# Side-chain changes in a minibinder against flavodoxin

The site considered here, on a flavodoxin from Eubacteriales, posed a mixed chemical problem. A helix rich in phenylalanine and methionine lay beside a lysine-bearing loop, so a binder faced oily side chains, charges and exposed backbone close together.

Target sequence: MKDLVVYYSLEGNTRQAAERIAERLHADILQLQTVKEILKSKMKFFIGGMQATFGVCAKLKPLALNPEQYDRIILGTPVWAGKATPAVNAFLKKFNVKNKVTALFTLSGGGDNDKCVRYLKKKLAHLRTTVALADRNHPDASENERKLNGFVEELINGQ

Starting design, a three-helix minibinder of 63 residues: GDEEIEEFEEEYEEFVERIEEDEDYHLEILELLGLDEEMSVESFIEILDTEFPKFIAEMKRNQ

The two are predicted to dock like this:
Amino acid sequence: MKDLVVYYSLEGNTRQAAERIAERLHADILQLQTVKEILKSKMKFFIGGMQATFGVCAKLKPLALNPEQYDRIILGTPVWAGKATPAVNAFLKKFNVKNKVTALFTLSGGGDNDKCVRYLKKKLAHLRTTVALADRNHPDASENERKLNGFVEELINGQ
Amino acid sequence: GDEEIEEFEEEYEEFVERIEEDEDYHLEILELLGLDEEMSVESFIEILDTEFPKFIAEMKRNQ
């Protein structure tokens, strides 16, 4: 089985989880990067949430790997306005990968992703394994390692 | 907490000021949001002032 971890990260929380998951699965890793950076850090969260609400896709930089050549995609995103990010939306729209996305990990202030999972399941028929992790500055981040271990174990056993 | 919320509010005010003062910045933000490039500054600020309190409320619920 050829696994790919695909993620978007603004402040490094999602990147940290993605790197750990890819290491544990012996997966390749693909960072989604966008072409415009004209916002201050806090306004990125606000405007990103509006983009998610409005359903706008970000413009992506060219991908470093071809995601269509993998068997399973593990998708990682911060939760913005209860949804995934514009970069993730662009990825899912522009590449023929939806049927390969079977797992989702999310980063949020409080570690909740119920709404995000609900919205993504409408597009991702094979999404089965999810985990909600908390940003590293939140007290609930103390549970991240346990949750990440359970998530990875599920993916290993599901091969 | 309350200090983090205040920092968001301060950046929001600076952001709105820049939208008012810099036409090119205004147009770039409209493009990011998929909004009509002919939208006036006043109409756009109305949208922002509607959405920002919702964002703050969501932040508070997630803390």

All structures were predicted, and verdicts on binding were computed from them, not measured. Each variant was made from the best design so far, the incumbent, and compared with it. Residues belong to the binder unless identified as the target's.

## I to V at position 47, F to N at position 52

Both changes lay in helix 3, where I47 grazed target M50 and F52 rested on target F46. With the changes made, predicted recognition of the target continued essentially unaltered, and the starting design remained the incumbent. V47 brushed target M50 and F54, while N52 scarcely reached target F46. New packing of F8 against target M43 and F46 may have offset the missing ring.

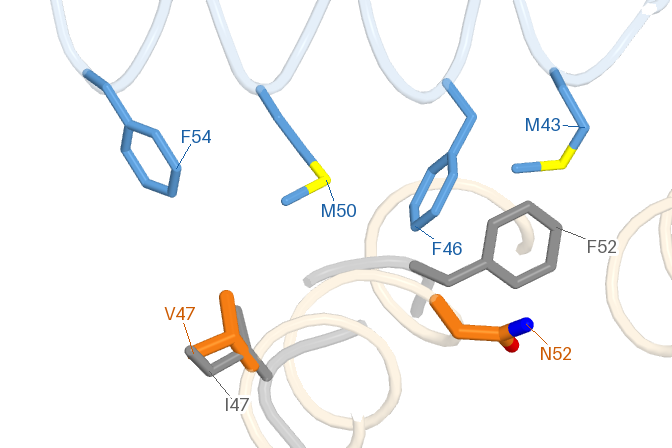
F to N at position 52 and I to V at position 47 near target F46, M50 and F54, with old side chains gray, new ones orange and target residues blue. Here and below, any dashes link polar atoms that lie close in one sampled model; the description keeps to bonds found in a majority of the models.

## E to R at position 4, E to Y at position 51, K to I at position 54

Of the residues replaced, only E51 in helix 3 touched the target steadily, at target F46 and M50. The changes yielded a binder predicted to grip more firmly than the incumbent, and all were carried forward. Y51 kept those contacts and added target F54, while R4 and I54 made no lasting contact. An aromatic ring probably suited this nonpolar patch better than a carboxylate, although its contribution was not isolated.

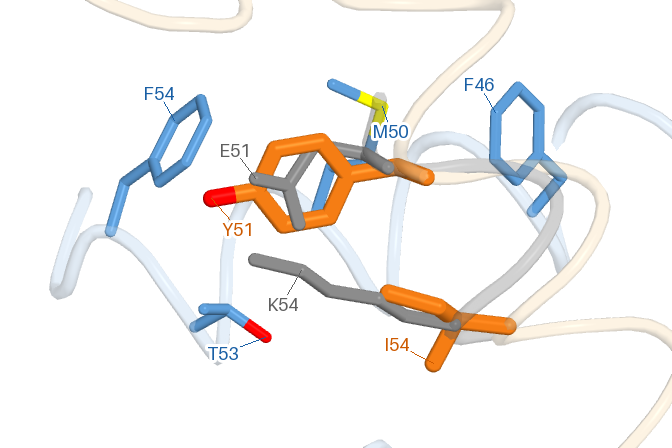
E to Y at position 51 and K to I at position 54, with target F46, M50, T53 and F54.

## Y to W at position 12

Tryptophan replaced a helix 1 tyrosine that lay against target M43 and F46. Modelled with the target, this variant appeared a much weaker binder and was discarded. No reliable binding arrangement emerged, possibly because the larger indole did not fit.

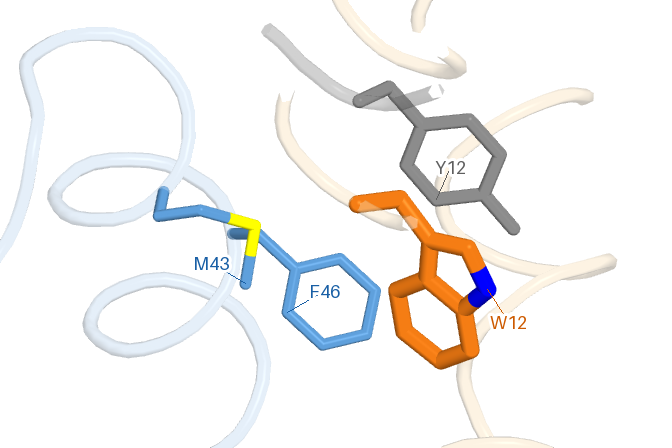
Y to W at position 12, with target M43 and F46.

## G to Q at position 34

G34, in the loop after helix 2, only skimmed target V56. Once glutamine took its place, binding was expected to increase, and the variant became the incumbent. Q34 packed against target V56, plausibly supplying surface that glycine lacked. The gain came despite losing the salt bridge from E14 to target K40 and the hydrogen bond from Y25 to the backbone of target I38.

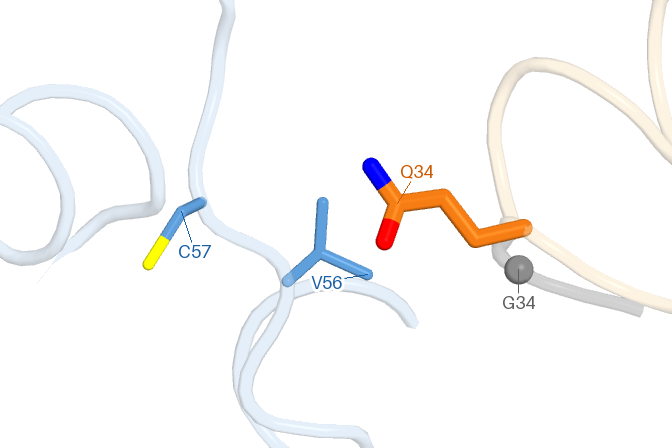
G to Q at position 34, with target V56 and C57.

## E to K at position 11, L to T at position 48, Y to F at position 51

E11 lay against target K42 and hydrogen-bonded to its backbone. L48 and Y51 both covered target F46 and M50, with Y51 also reaching target F54. When the changes were tried, modelled binding dropped, and the incumbent stood.

K11 still touched target K42 but lost the hydrogen bond, and T48 kept leucine's partners. F51 exchanged target F54 for target G49, T53 and A81. Placing lysine beside lysine may have hurt, as may a smaller, more polar residue at position 48.

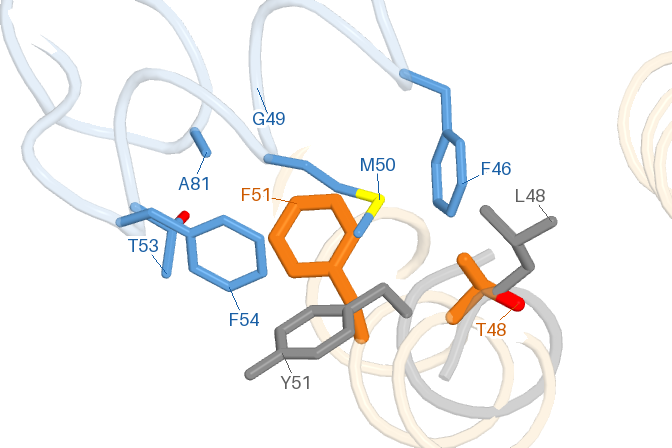
Y to F at position 51 and L to T at position 48, with target F46, G49, M50, T53, F54 and A81.

## E to K at position 7, F to H at position 55

E7 formed a salt bridge with target K42, and F55 sat against target F45 and F46. On the computed evidence, replacing them was a loss for binding, and neither change was kept. K7 touched target K42 without the charge pairing, H55 retained the aromatic neighbours, and F52 lost its packing on target F46. Either the reversed charge or the more polar ring could have been responsible.

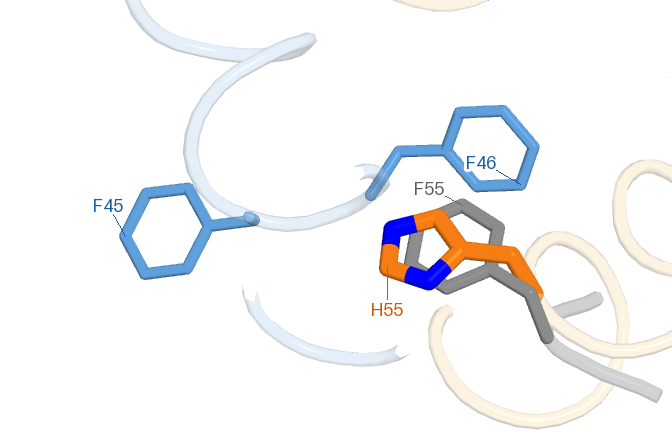
F to H at position 55, with target F45 and F46.

## E to Q at position 11, L to F at position 48

E11 hydrogen-bonded to the backbone of target K42, while L48 leaned on target F46 and M50. With both replaced, predicted recognition deteriorated sharply, and the incumbent was retained. The binder could not be placed with confidence. Crowding by phenylalanine and loss of the negative charge near target K42 were both plausible causes.

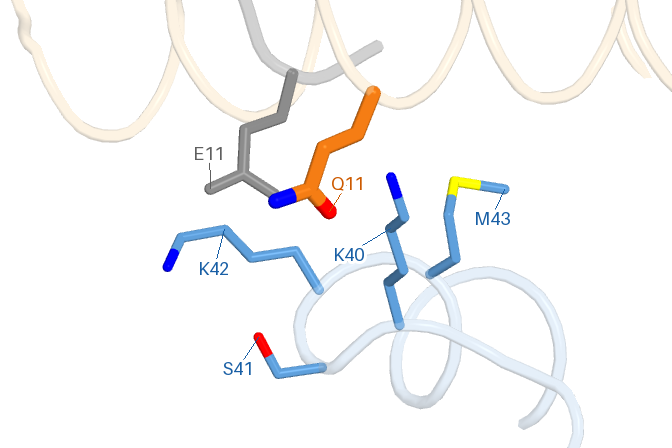
E to Q at position 11, with target K40, S41, K42 and M43.

## Y to F at position 12

This change removed only the hydroxyl from Y12, which contacted target M43 and F46. It yielded a binder predicted to hold the target far less firmly, and was rejected. F12 kept the same partners, so its own contacts did not explain the result. Elsewhere, E7 lost its salt bridge to target K42, and F8 shifted from target F45 to target M43 and F46. Taken with the tryptophan result, this suggested that both the size and the hydroxyl of tyrosine mattered.

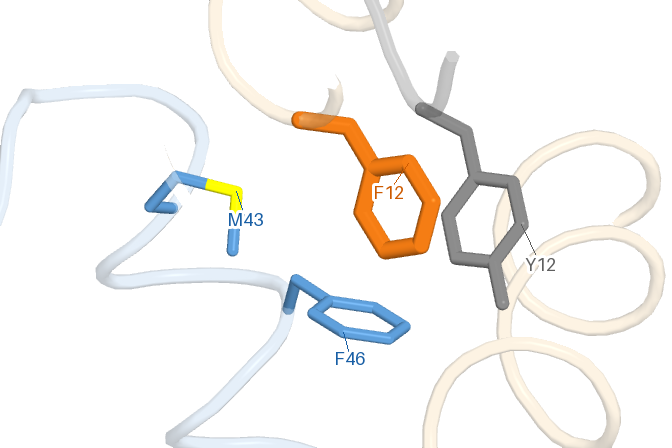
Y to F at position 12, with target M43 and F46.

## E to M at position 31, L to S at position 33, F to K at position 55

E31 paired with target K36, L33 nestled among target I47, M50, Q51 and F54, and F55 met target F45 and F46. Modelled in complex, the variant seemed a far weaker binder and was set aside. No dependable complex was obtained. The loss of nonpolar packing from helices 2 and 3, together with a salt bridge, probably removed too much support.

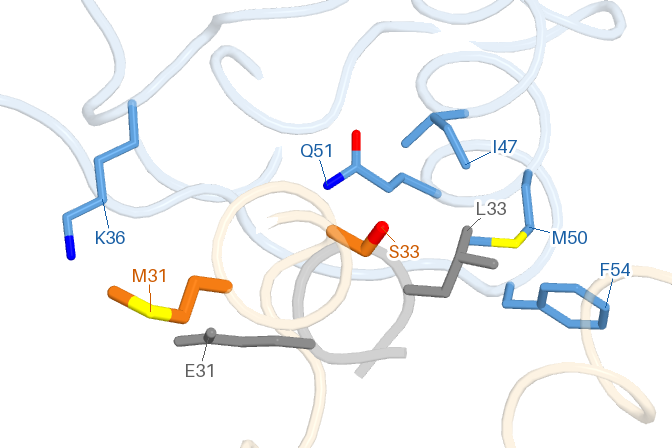
L to S at position 33 and E to M at position 31, with target K36, I47, M50, Q51 and F54.

## L to R at position 32, Y to H at position 51

L32 in helix 2 touched target K36 and L39, and its backbone hydrogen-bonded to target Q51. Y51 covered target F46, M50 and F54. Once both were changed, binding was expected to rise above the incumbent's, and both changes were adopted.

Each new residue preserved its predecessor's contacts, and R32 added a hydrogen bond to the backbone of target E37. That bond may have outweighed the like charge of nearby target K36, though histidine could also have contributed.

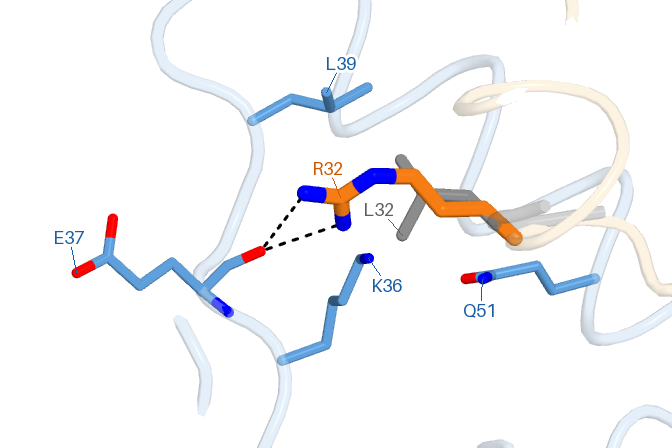
L to R at position 32, with target K36, E37, L39 and Q51.

## E to Y at position 28, R to L at position 32, H to G at position 51

E28 grazed target L39, R32 bonded to the backbone of target E37, and H51 lay over target F46, M50 and F54. When this combination was tried, modelled binding fell steeply, and the incumbent stayed. The binder's position became uncertain. Since leucine had been tolerated at position 32 earlier, suspicion fell more on the bulky Y28 or on G51, as glycine offers no side chain for packing and tends to destabilize helices.

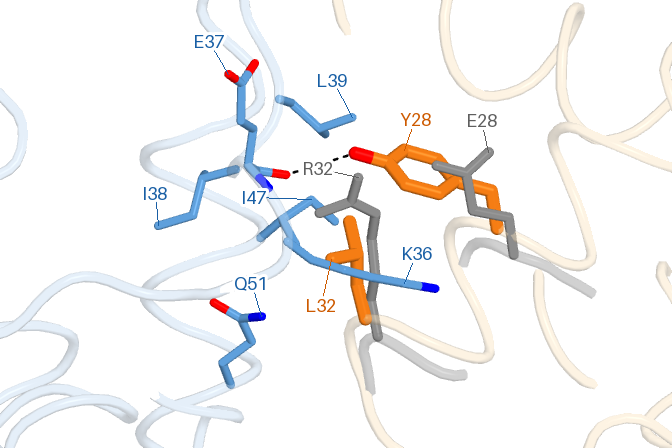
R to L at position 32 and E to Y at position 28, with target K36, E37, I38 and L39.

## I to V at position 19, E to D at position 28

I19 in helix 1 had no steady target contact, and E28 only just reached target L39. Judged by the predictions, shortening both was a gain for binding, and the variant became the incumbent. D28 formed a salt bridge with target K36, while V19 still had no regular partner. The shorter acid probably placed its charge better, although an indirect effect of valine was not excluded.

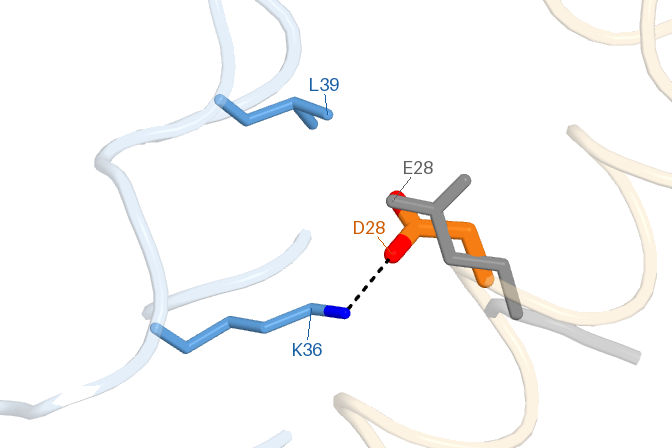
E to D at position 28, with target K36 and L39.

## D to A at position 24, E to D at position 31, E to P at position 37

E31 was salt-bridged to target K36, whereas the binder's D24 and E37 made no persistent target contact. With these changes made, predicted recognition remained about the same, and none was carried forward. D31 kept the bridge, and A24 and P37 gained no partners, suggesting that either acid could serve at position 31.

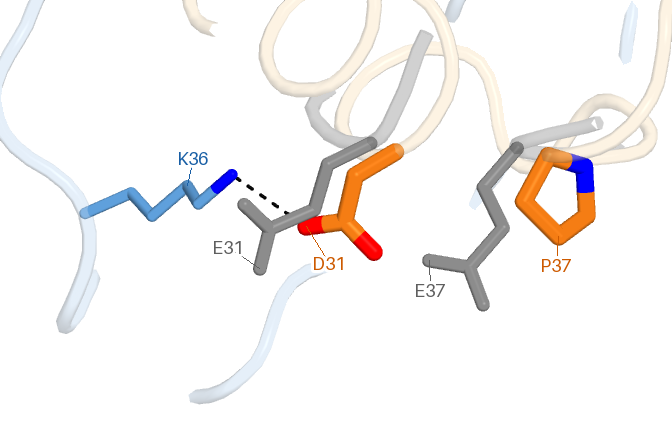
E to D at position 31 and E to P at position 37, with target K36.

## R to E at position 32, E to F at position 58

R32 lay along target K36 and L39 and bonded to the backbone of target E37, while E58 had no stable target contact. The changes yielded a binder predicted to grip much less firmly, and were dropped. No trustworthy arrangement was found, although an acid near target K36 might have seemed attractive. Glutamate cannot donate arginine's hydrogen bonds and may have been repelled by D28 and E31, but F58 could also have played a part.

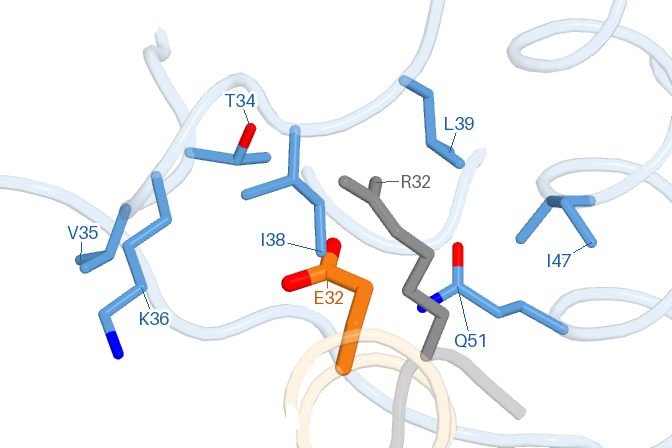
R to E at position 32, with target K36, I38, L39 and Q51.

## E to Y at position 7, R to A at position 32

E7 paired with target K42, and the R32 side chain engaged target K36, E37 and L39. Modelled with the target, the variant appeared a much weaker binder and was not kept. Y7 hardly touched target K42, A32 retained only its backbone hydrogen bond to target Q51, and D28 lost its bridge to target K36. Weakened polar anchoring on both helices 1 and 2 was the likely cause.

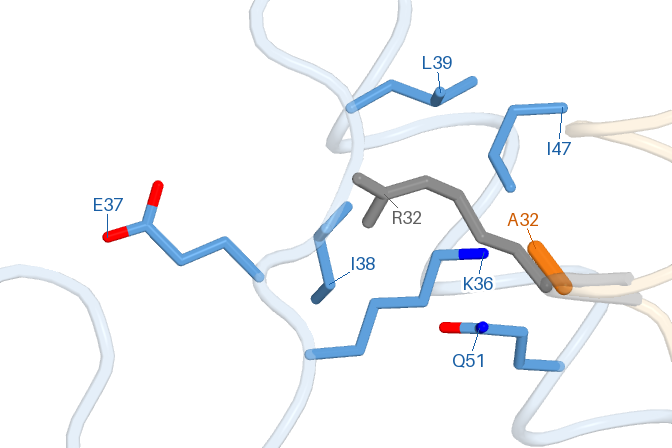
R to A at position 32, with target K36, E37, L39 and Q51.

## L to K at position 48, E to Q at position 58

L48 pressed against target F46 and M50, while E58 lacked a steady target partner. Once both were replaced, binding was expected to decrease greatly, and the incumbent was unchanged. The complex could not be modelled reliably. Burying a charge against nonpolar side chains was the likelier cause, though the changes were not separated.

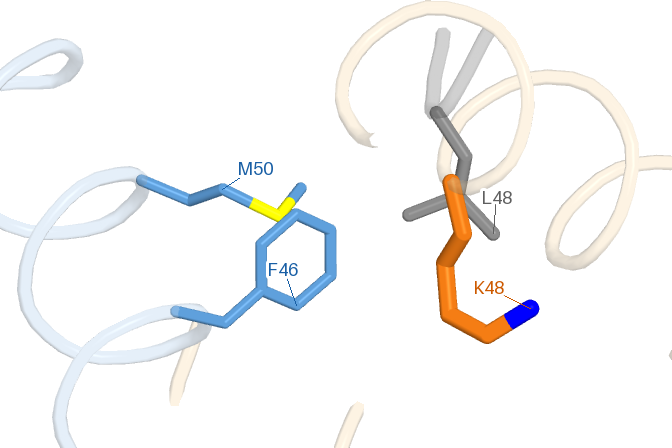
L to K at position 48, with target F46 and M50.

## The resulting design and the target's preferences

The best design overall was: GDERIEEFEEEYEEFVERVEEDEDYHLDILERLQLDEEMSVESFIEILDTHFPIFIAEMKRNQ

It carried R4, V19, D28, R32, Q34, H51 and I54, and was predicted to bind far better than the start. In its confidently modelled interface, Q34 also hydrogen-bonded to the backbone of target C57.

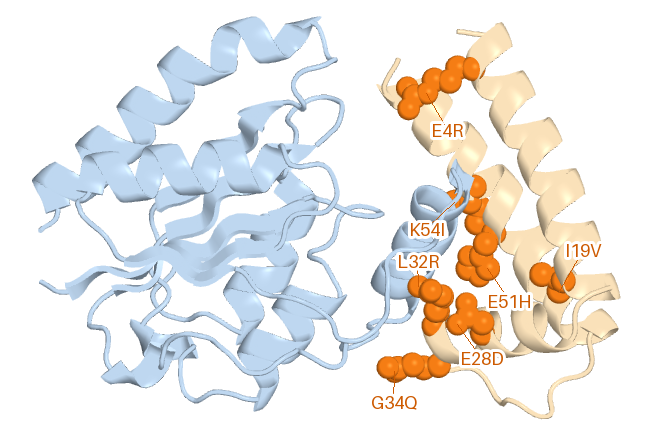
The final complex, with the target pale blue, the binder pale orange and side chains that differ from the start as orange spheres.

The predictions favored a largely nonpolar face over the target helix. F8, Y12 and F15 gathered around target M43, L33 and L35 met target F54, and L48, F52 and F55 surrounded target F46. Tyrosine at position 12 was the clearest preference, since tryptophan and phenylalanine each fared far worse alone. Evidence from combined changes pointed to leucine at positions 33 and 48 and a polar ring at position 51, while positions 47 and 52 seemed more tolerant.

Around this face, the predictions favored acids at positions 7 and 11 for target K42, and aspartate at position 28 with either acid at position 31 for target K36. Arginine at position 32 and glutamine at position 34 supplied long side chains that reached the backbone of target loops. Variants that put lysine beside target K42, made positions 33, 48 or 55 polar, enlarged L48 or gave up R32 were all predicted to bind less well, although each carried other changes too.